# Tuning a nanobody against an aminoglycoside adenylyltransferase

The starting design is a 126-residue nanobody that sits across a helix and the adjoining loop of its target, an aminoglycoside adenylyltransferase from Actinomycetes. All structures and outcomes here are model predictions, not experimental results.

Target sequence: MVGIAGEIGVQIWLRGGWAMDFYLGEITRDHRDVDWFAWAEDVPELAGKLMARGFEPMPGPPPDQQLDFGRGDVELSFALLAKDGDGRVVVGGGPWKGEPWPAGMLDAPPGWLNELQCPIISPAAQIEIKQMMPVWVPGMPRRDKDLEDIARLQAALR

Starting nanobody: QVQLVESGGGSVQAGGSLRLSCAASGNTSSIYVMGWFRQAPGKEREGVAALRVSTGRGYYADSVKGRFTVSLDNAKNTVYLQMNSLKPEDTALYYCAALALLSDDSQRGYSYYVYWGQGTQVTVSA

Predicted starting complex, target first:
């Protein structure tokens, strides 16, 4: 359920498959998880608000830069962001802390799907992340769904 | 590591009050949010209230706003849930949960951990 972005009162941005669907304005495939970015400094407020809304925290080993919550069959993930000394948006924690995310990632207009508006990461950043994740993370395979998503996003950007 | 022990549950008539306690022990300085959940028989567990440890700010489910208050005693590492104007639908097993942020000594990263208590029963009779 992506409508939580309008209700939570903490700034968050869709990423992953739902961000693409909100950019395109259509549901392109089934998405099980709802994936977000959030500022690391907002985590205590975000967690408190989610828990009061019935979301159970799901973090645990291995350590990472992301915070997970579940309610019923809905799973939310929050990859954490920070700013560096130059004002760039960077990874907020974990072994990649301080590495920059794609330029302009948070500067896109919101996406729309079924009359629901939601902050999303830019389509250019969506493409770059999908293209580069198997390069950035040793051993990560390139997935067929990511190749399909890249093709959809590239076509829409022409 | 963190251990959580709930207490203060019991039976009360509708309109009454109870105060639940969640005592935290172990590496409690790493805790940044504590919360209360409840589960009635045959229902999914639901959130009740949460507290941001650094500020003492409480967050509440709509069903308990105005009736329940969460608070922290830093000296005792204990979070309280004051439950007023209790209703039969508040009958449930109440759980405390804590979110902790632990830094990795060999890394610059952080790890998020969740701890749960065993639960304490609250029964509200009509």
């Amino acid at each position: 359920m992506v409508g939580i972005a309008g209700e939570i009162g903490v700034q968050i941005w869709l990423r992953g498959g739902w961000a693409m669907d909100f950019y395109l304005g259509e549901i392109t495939r089934d998405h099980r998880d709802v994936d977000w970015f959030a500022w690391a400094e907002d985590v205590p407020e975000l967690a408190g608000k989610l828990m009061a809304r019935g979301f159970e925290p799901m973090p645990g080993p291995p350590p990472d830069q992301q915070l997970d919550f579940g309610r019923g069959d809905v799973e939310l993930s929050f990859a954490l962001l920070a700013k560096d000394g130059d004002g760039r948006v960077v990874v907020g924690g974990g072994p990649w802390k301080g590495e920059p995310w794609p330029a302009g990632m948070l500067d896109a207009p919101p996406g729309w799907l079924n009359e629901l508006q939601c902050p999303i990461i830019s389509p250019a950043a969506q493409i770059e992340i999908k293209q580069m994740m198997p390069v950035w993370v040793p051993g990560m395979p390139r997935r067929d769904k990511d190749l399909e998503d890249i093709a959809r996003l590239q076509a829409a950007l022409r | 590591q963190v251990q959580l022990v709930e207490s203060g549950g019991g039976s009360v008539q509708a309109g009454g009050s109870l105060r639940l306690s969640c005592a935290a022990s172990g590496n409690t300085s790493s805790i940044y949010v504590m919360g209360w959940f409840r589960q009635a028989p045959g229902k999914e567990r639901e959130g009740v209230a949460a507290l941001r440890v650094s500020t003492g700010r409480g967050y509440y489910a709509d069903s308990v706003k105005g009736r329940f208050t969460v608070s922290l005693d830093n000296a005792k590492n204990t979070v309280y849930l004051q439950m007023n104007s209790l209703k039969p639908e508040d009958t449930a097993l109440y759980y405390c949960a804590a979110l902790a942020l632990l830094s990795d000594d060999s890394q610059r990263g952080y790890s998020y951990y969740v701890y749960w208590g065993q639960g304490t029963q609250v029964t509200v009779s009509a």

Numbering runs sequentially along each chain, without an antibody numbering scheme. The nanobody's CDR1 and CDR2 cover the helix: Y32, V33, A50, R52 and Y59 lie along the target's stretch from V43 to M51, and R57 forms a salt bridge with the target's E45.

The framework meets the loop, with the binder's F37, R45 and W116 gathered around the target's E56. From CDR3, L99 touches the target's M51 and P57, Y112 reaches L67 and L80 on the strands, and Y113 and V114 rest against loop prolines.

Each variant makes substitutions in the nanobody and is compared with the reference, the best design up to that point.

## 1. Y113Q

The sequence containing Y113Q is predicted to bind more loosely than the starting design. The CDR3 tyrosine lies against the target's P61, a familiar pairing of aromatic ring and proline. With glutamine, the model cannot place the nanobody reliably. The ring may help in this particular background, but the starting design remains the reference.

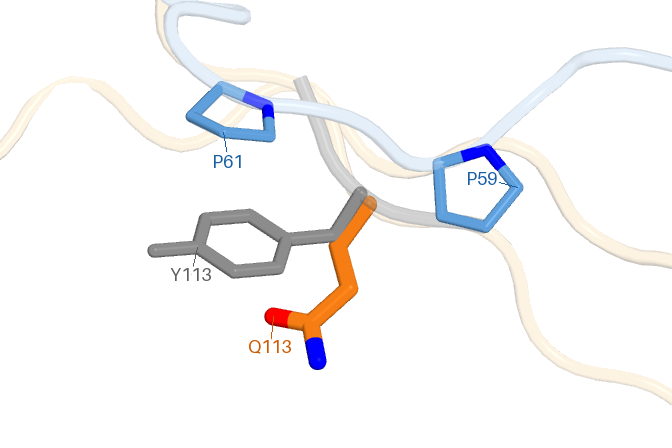
Y113Q beside the target's P59 and P61, with the old side chain in gray, the new one in orange and target residues in blue. Each close-up shows one of several predicted models, with close polar atoms joined by dashes; only those that persist from model to model count as bonds in the text.

## 2. M34V

When M34V is introduced, predicted binding improves. The CDR1 methionine only grazes the target's M51, and valine makes no consistent contact, so the contacts do not explain the gain. This position usually points into a nanobody's core, so the effect could be indirect. M34V is carried forward.

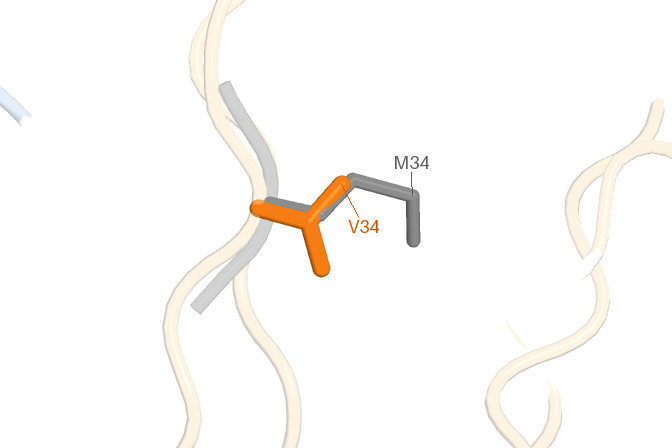
M34V, with no target residue near enough to be drawn.

## 3. Y32V/A50V

Y32V/A50V likely makes a far poorer binder than the reference. Y32 in CDR1 rests on the target's P44, while A50 in CDR2 sits against G48. With both valines, the binding pose becomes uncertain.

A glycine in a helix lets a partner approach closely, so a branched side chain opposite G48 may crowd the interface. The two substitutions arrive together, however, and neither can be singled out.

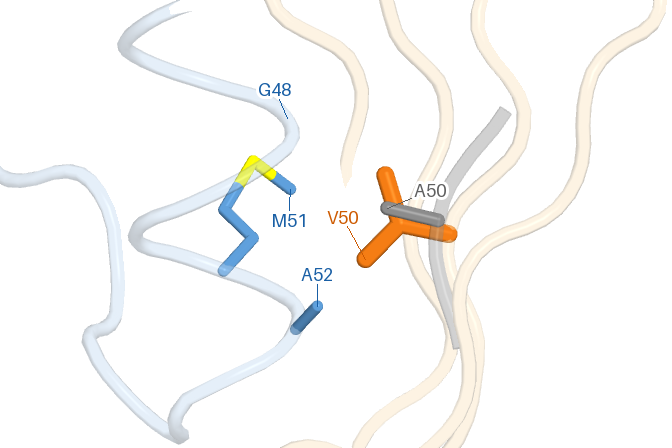
A50V and the target's G48, M51 and A52.

## 4. V114A

For the V114A variant, predicted affinity declines sharply. This CDR3 valine touches the target's P57, and shortening it to alanine leaves the model without a dependable pose. Alanine offers less nonpolar surface, but that alone does not explain so large a drop. The reference keeps its valine.

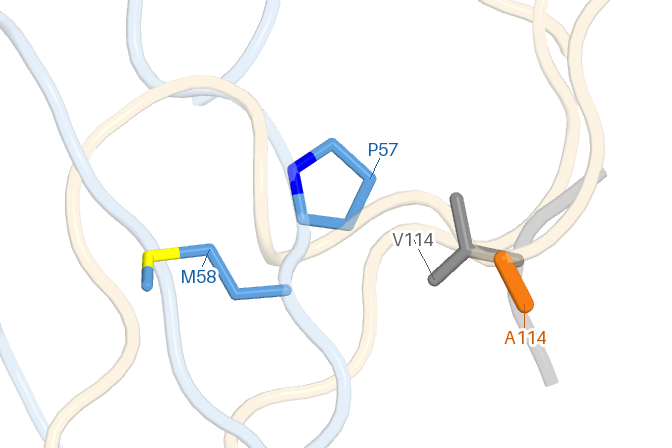
V114A near the target's P57 and M58, with the variant laid onto the earlier design's pose.

## 5. Q107Y/V114L

Following Q107Y/V114L, the target is expected to be bound far worse than by the reference. Both substitutions add bulk to CDR3: Q107 has no regular contact with the target, while V114 sits against P57. No trustworthy arrangement emerges for the variant, so we cannot tell which change is responsible.

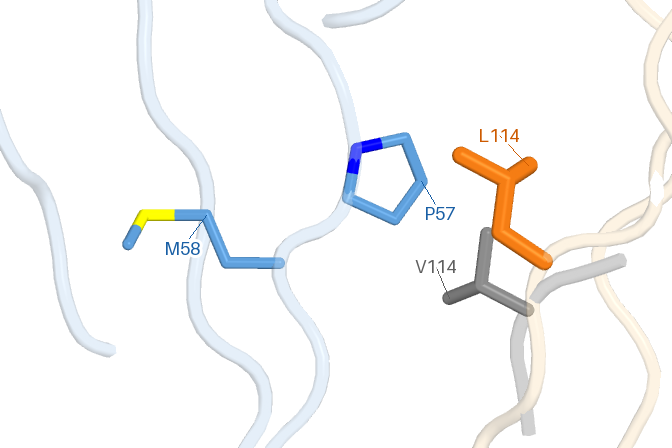
V114L alongside the target's P57 and M58.

## 6. S106D

The sequence containing S106D is predicted to bind much more loosely. S106 in CDR3 makes no lasting contact with the target, yet aspartate here leaves the pose unresolved. The contacts offer no explanation. One possibility is that a negative charge next to the binder's own D105 changes the shape of the loop.

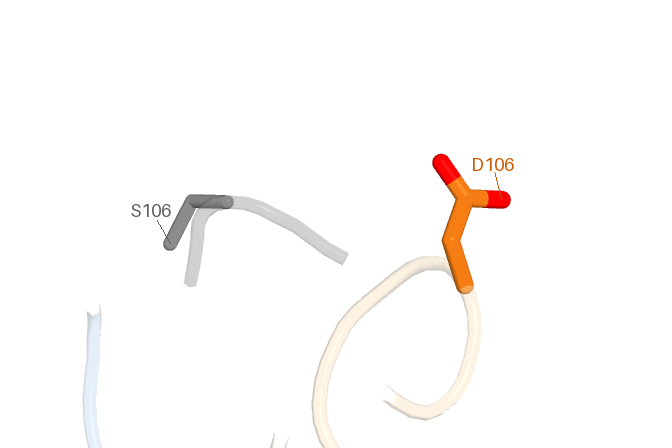
S106D, with the variant laid onto the earlier design's pose and no target residue close enough to show.

## 7. Y32K/Y113S

When Y32K/Y113S is introduced, predicted binding improves greatly. Lysine keeps the tyrosine's contact with the target's P44, plausibly through the nonpolar part of its side chain. At position 113, the tyrosine has no steady partner in the current reference, and serine has none either.

The contact changes occur elsewhere. The binder's F37 trades the target's F55 for P57, A50 gains M51, and the framework residue E44 forms a hydrogen bond to the backbone of the target's G72. This suggests that the nanobody settles a little differently, though neither substitution can take the credit alone. Both enter the reference.

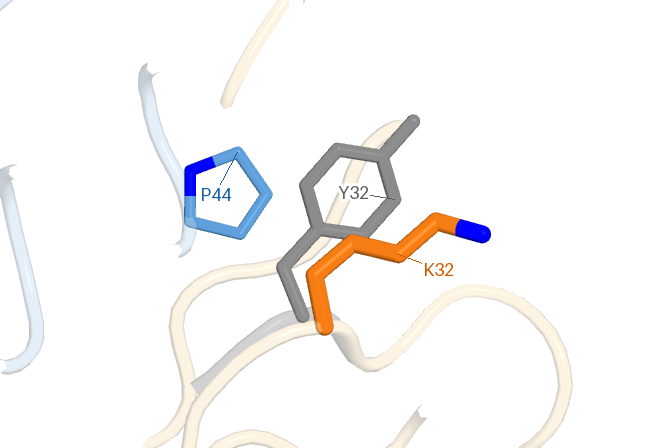
Y32K next to the target's P44.

## 8. L99F

L99F likely gives a far poorer binder than the reference. The CDR3 leucine touches the target's L67, and phenylalanine extends that contact to V43, A47 and M51. Meanwhile, the binder's V33 loses M51 and R52 loses P44.

The patch is hydrophobic, so the ring has suitable chemistry, but it may be too large, easing its neighbors away from the helix. A side chain can gain contacts while the design as a whole fares worse. Leucine stays.

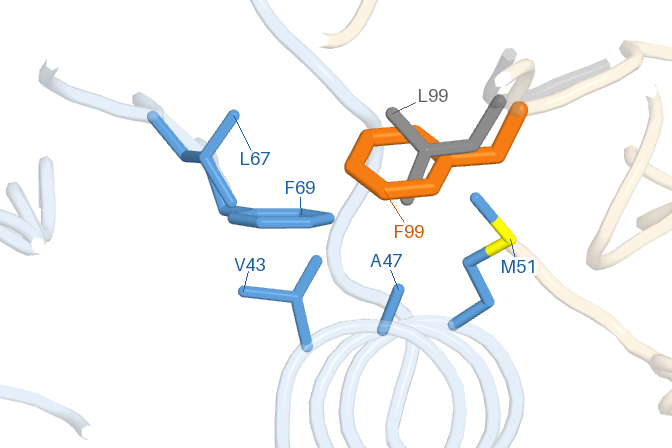
L99F among the target's V43, A47, M51, L67 and F69.

## 9. Y59D/V114L

For the Y59D/V114L variant, predicted affinity holds steady. Y59 in CDR2 hydrogen-bonds to the target's E45 and lies across G48 and K49. Aspartate gives up E45 but keeps the other two, and its charge may suit K49. Leucine at 114 retains the target's P57 and loses P59.

Elsewhere, the three contacts gained with Y32K/Y113S disappear, while the binder's R52 picks up E45 and L99 picks up P57. Gains and losses may be canceling out. The reference is unchanged.

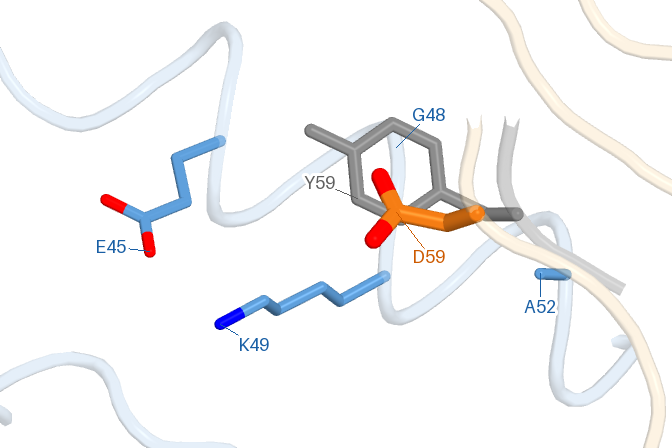
Y59D facing the target's E45, G48, K49 and A52.

## 10. Y59K

Following Y59K, the target is expected to be bound far worse. In place of the tyrosine's hydrogen bond and its contacts along the helix, the model finds no convincing pose. Lysine could in principle pair with the target's E45, but it also brings positive charge toward K49. Repulsion is a plausible reading, given that the variant with aspartate here holds its ground.

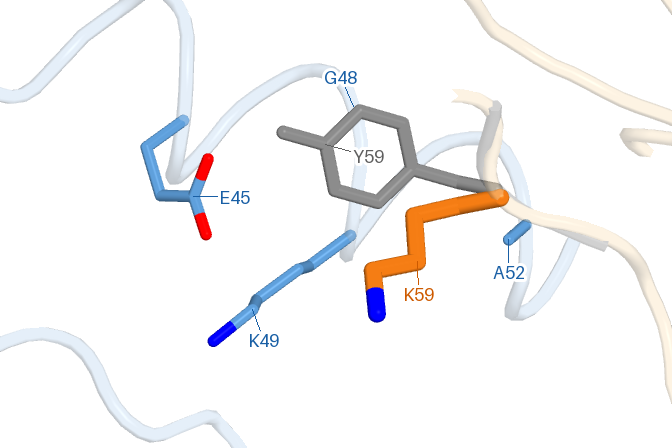
Y59K near the target's E45, G48, K49 and A52, with the variant laid onto the earlier design's pose.

## 11. V114A

The sequence containing V114A on the current reference is predicted to bind more tightly. Valine touches the target's P57 and P59, whereas alanine touches P57 and M58. The binder's V33 also gains A47, and F37 gains G54 and F55, although E44 loses its hydrogen bond to the target's G72.

This same substitution fares very badly in variant 4, and the only difference in sequence is Y32K/Y113S. With that pair present, the smaller side chain may let the nanobody nestle closer to the target's loop. V114A is carried forward.

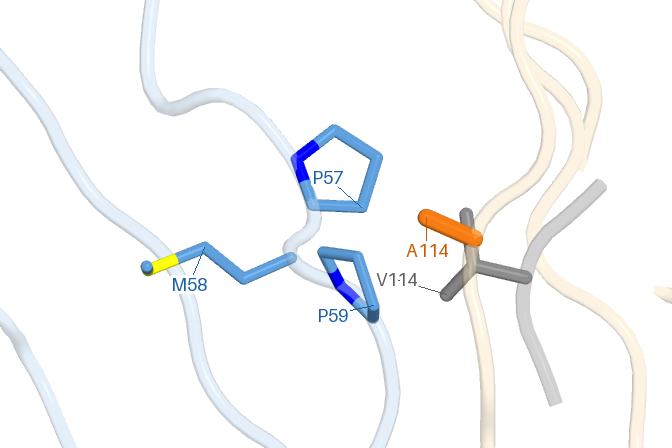
V114A beside the target's P57, M58 and P59.

## 12. S113Q

When S113Q is introduced, predicted binding holds steady. In the updated reference, S113 forms a hydrogen bond to the backbone of the target's G60, which the longer glutamine only brushes. That bond therefore seems dispensable. Glutamine is tolerated here despite the decline in variant 1, although both the background and the residue it replaces now differ. Serine stays.

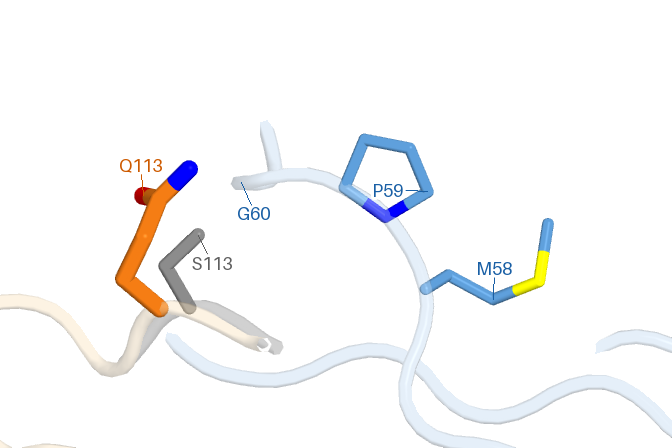
S113Q alongside the target's M58, P59 and G60.

## 13. A50Y

A50Y likely makes a far poorer binder than the reference. Alanine's methyl group fits against the target's G48, and with tyrosine the model cannot settle on a binding mode. There is probably too little room for a ring this close to the helix. That reading also fits variant 3, which includes a larger side chain at the same position.

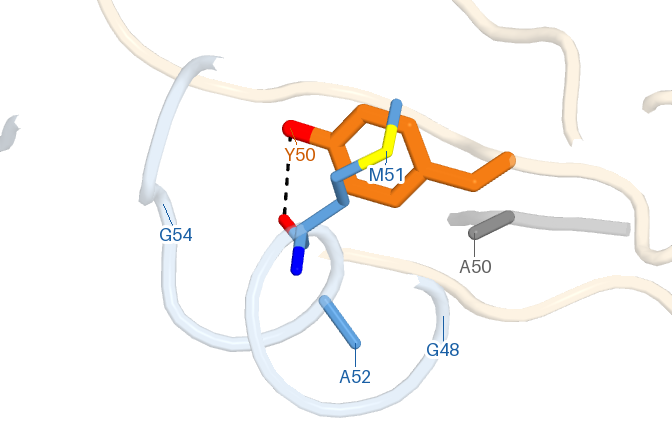
A50Y and the target's G48, M51, A52 and G54.

## 14. R52A

For the R52A variant, predicted affinity is about the same. Both arginine and alanine at this CDR2 position touch the target's P44, suggesting that the long, charged end of arginine adds little. The binder's R57 loses its salt bridge with E45 and S113 loses its hydrogen bond to G60, without an evident cost. With no gain either, the reference keeps R52.

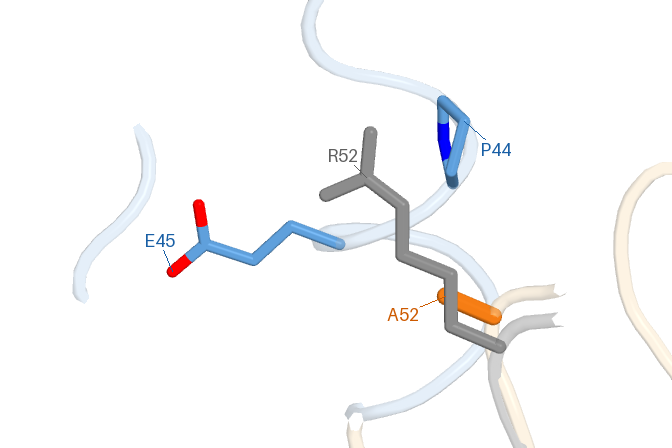
R52A next to the target's P44 and E45.

## 15. R57K/S113Y

Following R57K/S113Y, the target is expected to be bound far worse. The reference uses R57 for a salt bridge with the target's E45 and S113 for a hydrogen bond to G60. The variant has no reliable pose.

Lysine preserves the positive charge, and variant 14 does without both interactions, so simply losing them is an unlikely explanation. The restored tyrosine may fit poorly in this background, but the pair does not isolate its effect.

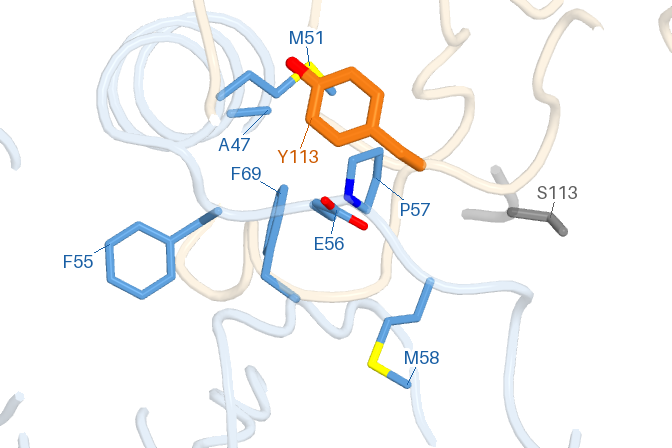
S113Y with the target's A47, M51, F55, E56, P57, M58 and F69, the variant laid onto the earlier design's pose.

## 16. G35N

The sequence containing G35N is predicted to bind much more loosely. G35 in CDR1 makes only glancing contact with the target's M51. Asparagine forms a hydrogen bond to the backbone of the target's P44, but with the nanobody in a different pose. Glycine probably leaves space that the original arrangement needs, and the new bond does not appear to make up for the move.

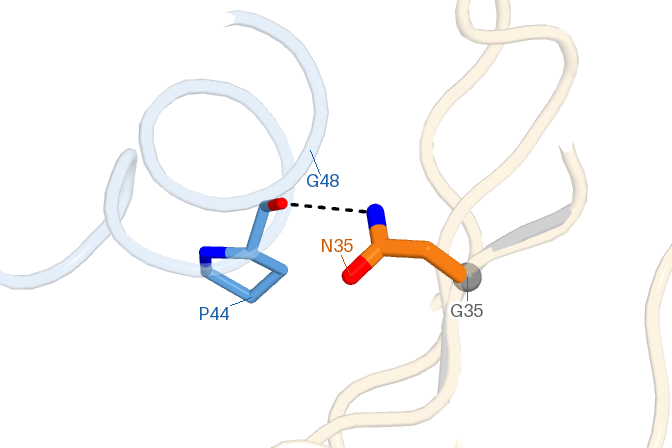
G35N near the target's P44 and G48, with the old binder laid onto the new pose.

## 17. R52Q

When R52Q is introduced, predicted binding holds steady. Glutamine keeps arginine's contact with the target's P44, while the binder's R57 again loses its salt bridge with E45. As with alanine, this suggests that position 52 needs no positive charge and that the bridge is optional. The reference is unchanged.

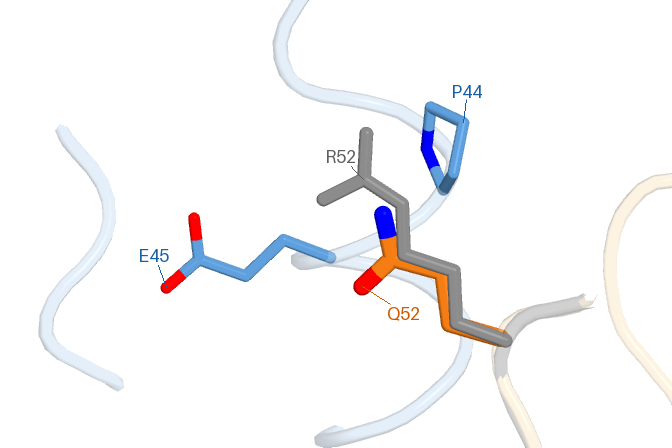
R52Q beside the target's P44 and E45.

## 18. Y59F/S111Q

Y59F/S111Q is likely on par with the reference. Y59 now contacts the target's G48 and K49 without a hydrogen bond, and phenylalanine keeps both while also touching E45. The hydroxyl thus appears unnecessary. In CDR3, S111 skims the target's Q66, whereas glutamine has no consistent contact, and the binder's W116 loses P57. Neither substitution is kept.

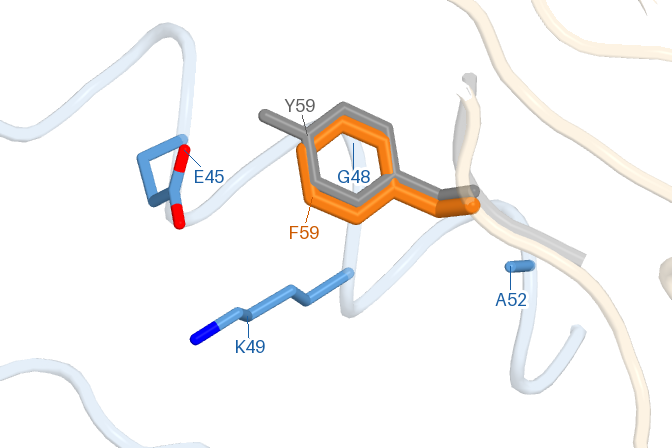
Y59F facing the target's E45, G48, K49 and A52.

## What this target wants from a binder

The best design overall is variant 11, carrying Y32K/M34V/Y113S/V114A. It has a confidently modelled interface and is predicted to bind far better than the starting design.

Final nanobody: QVQLVESGGGSVQAGGSLRLSCAASGNTSSIKVVGWFRQAPGKEREGVAALRVSTGRGYYADSVKGRFTVSLDNAKNTVYLQMNSLKPEDTALYYCAALALLSDDSQRGYSYSAYWGQGTQVTVSA

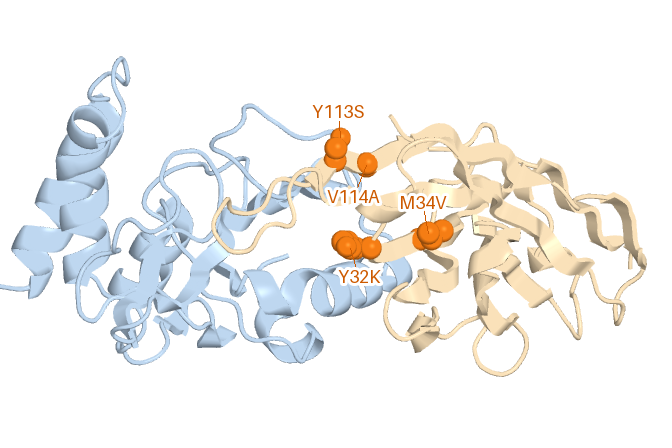
The final complex, with the target in pale blue, the nanobody in pale orange and the side chains that differ from the start as orange spheres.

The predictions favor a close, mostly nonpolar fit along the helix. The binder's V33 covers the target's P44, A47 and M51, while L99 spans M51 and L67. Small residues are preferred at binder positions 35 and 50, and leucine over phenylalanine at 99.

Aromatic side chains carry much of the remaining interface. The binder's F37 covers M51 and the loop from G54 to P57, and W116 meets E56 and P57, with R45 forming a salt bridge to E56. Y110 contacts the target's A40 and L80, while Y112 contacts V43, L67 and L80 and makes a backbone hydrogen bond with Q66. These residues are never substituted, so their roles rest on modelled contacts alone.

Near the target's proline-rich loop, the predictions favor a polar serine or glutamine at binder position 113 and alanine at 114, but the alanine only once Y32K/Y113S is in place. Valine at 34 also helps, apparently indirectly. Position 52 accepts arginine, alanine or glutamine, and position 59 accepts tyrosine or, in paired substitutions, phenylalanine or aspartate.

The predictions disfavor added bulk at binder positions 35, 50 and 99, lysine at 59 opposite the target's K49, and aspartate at 106.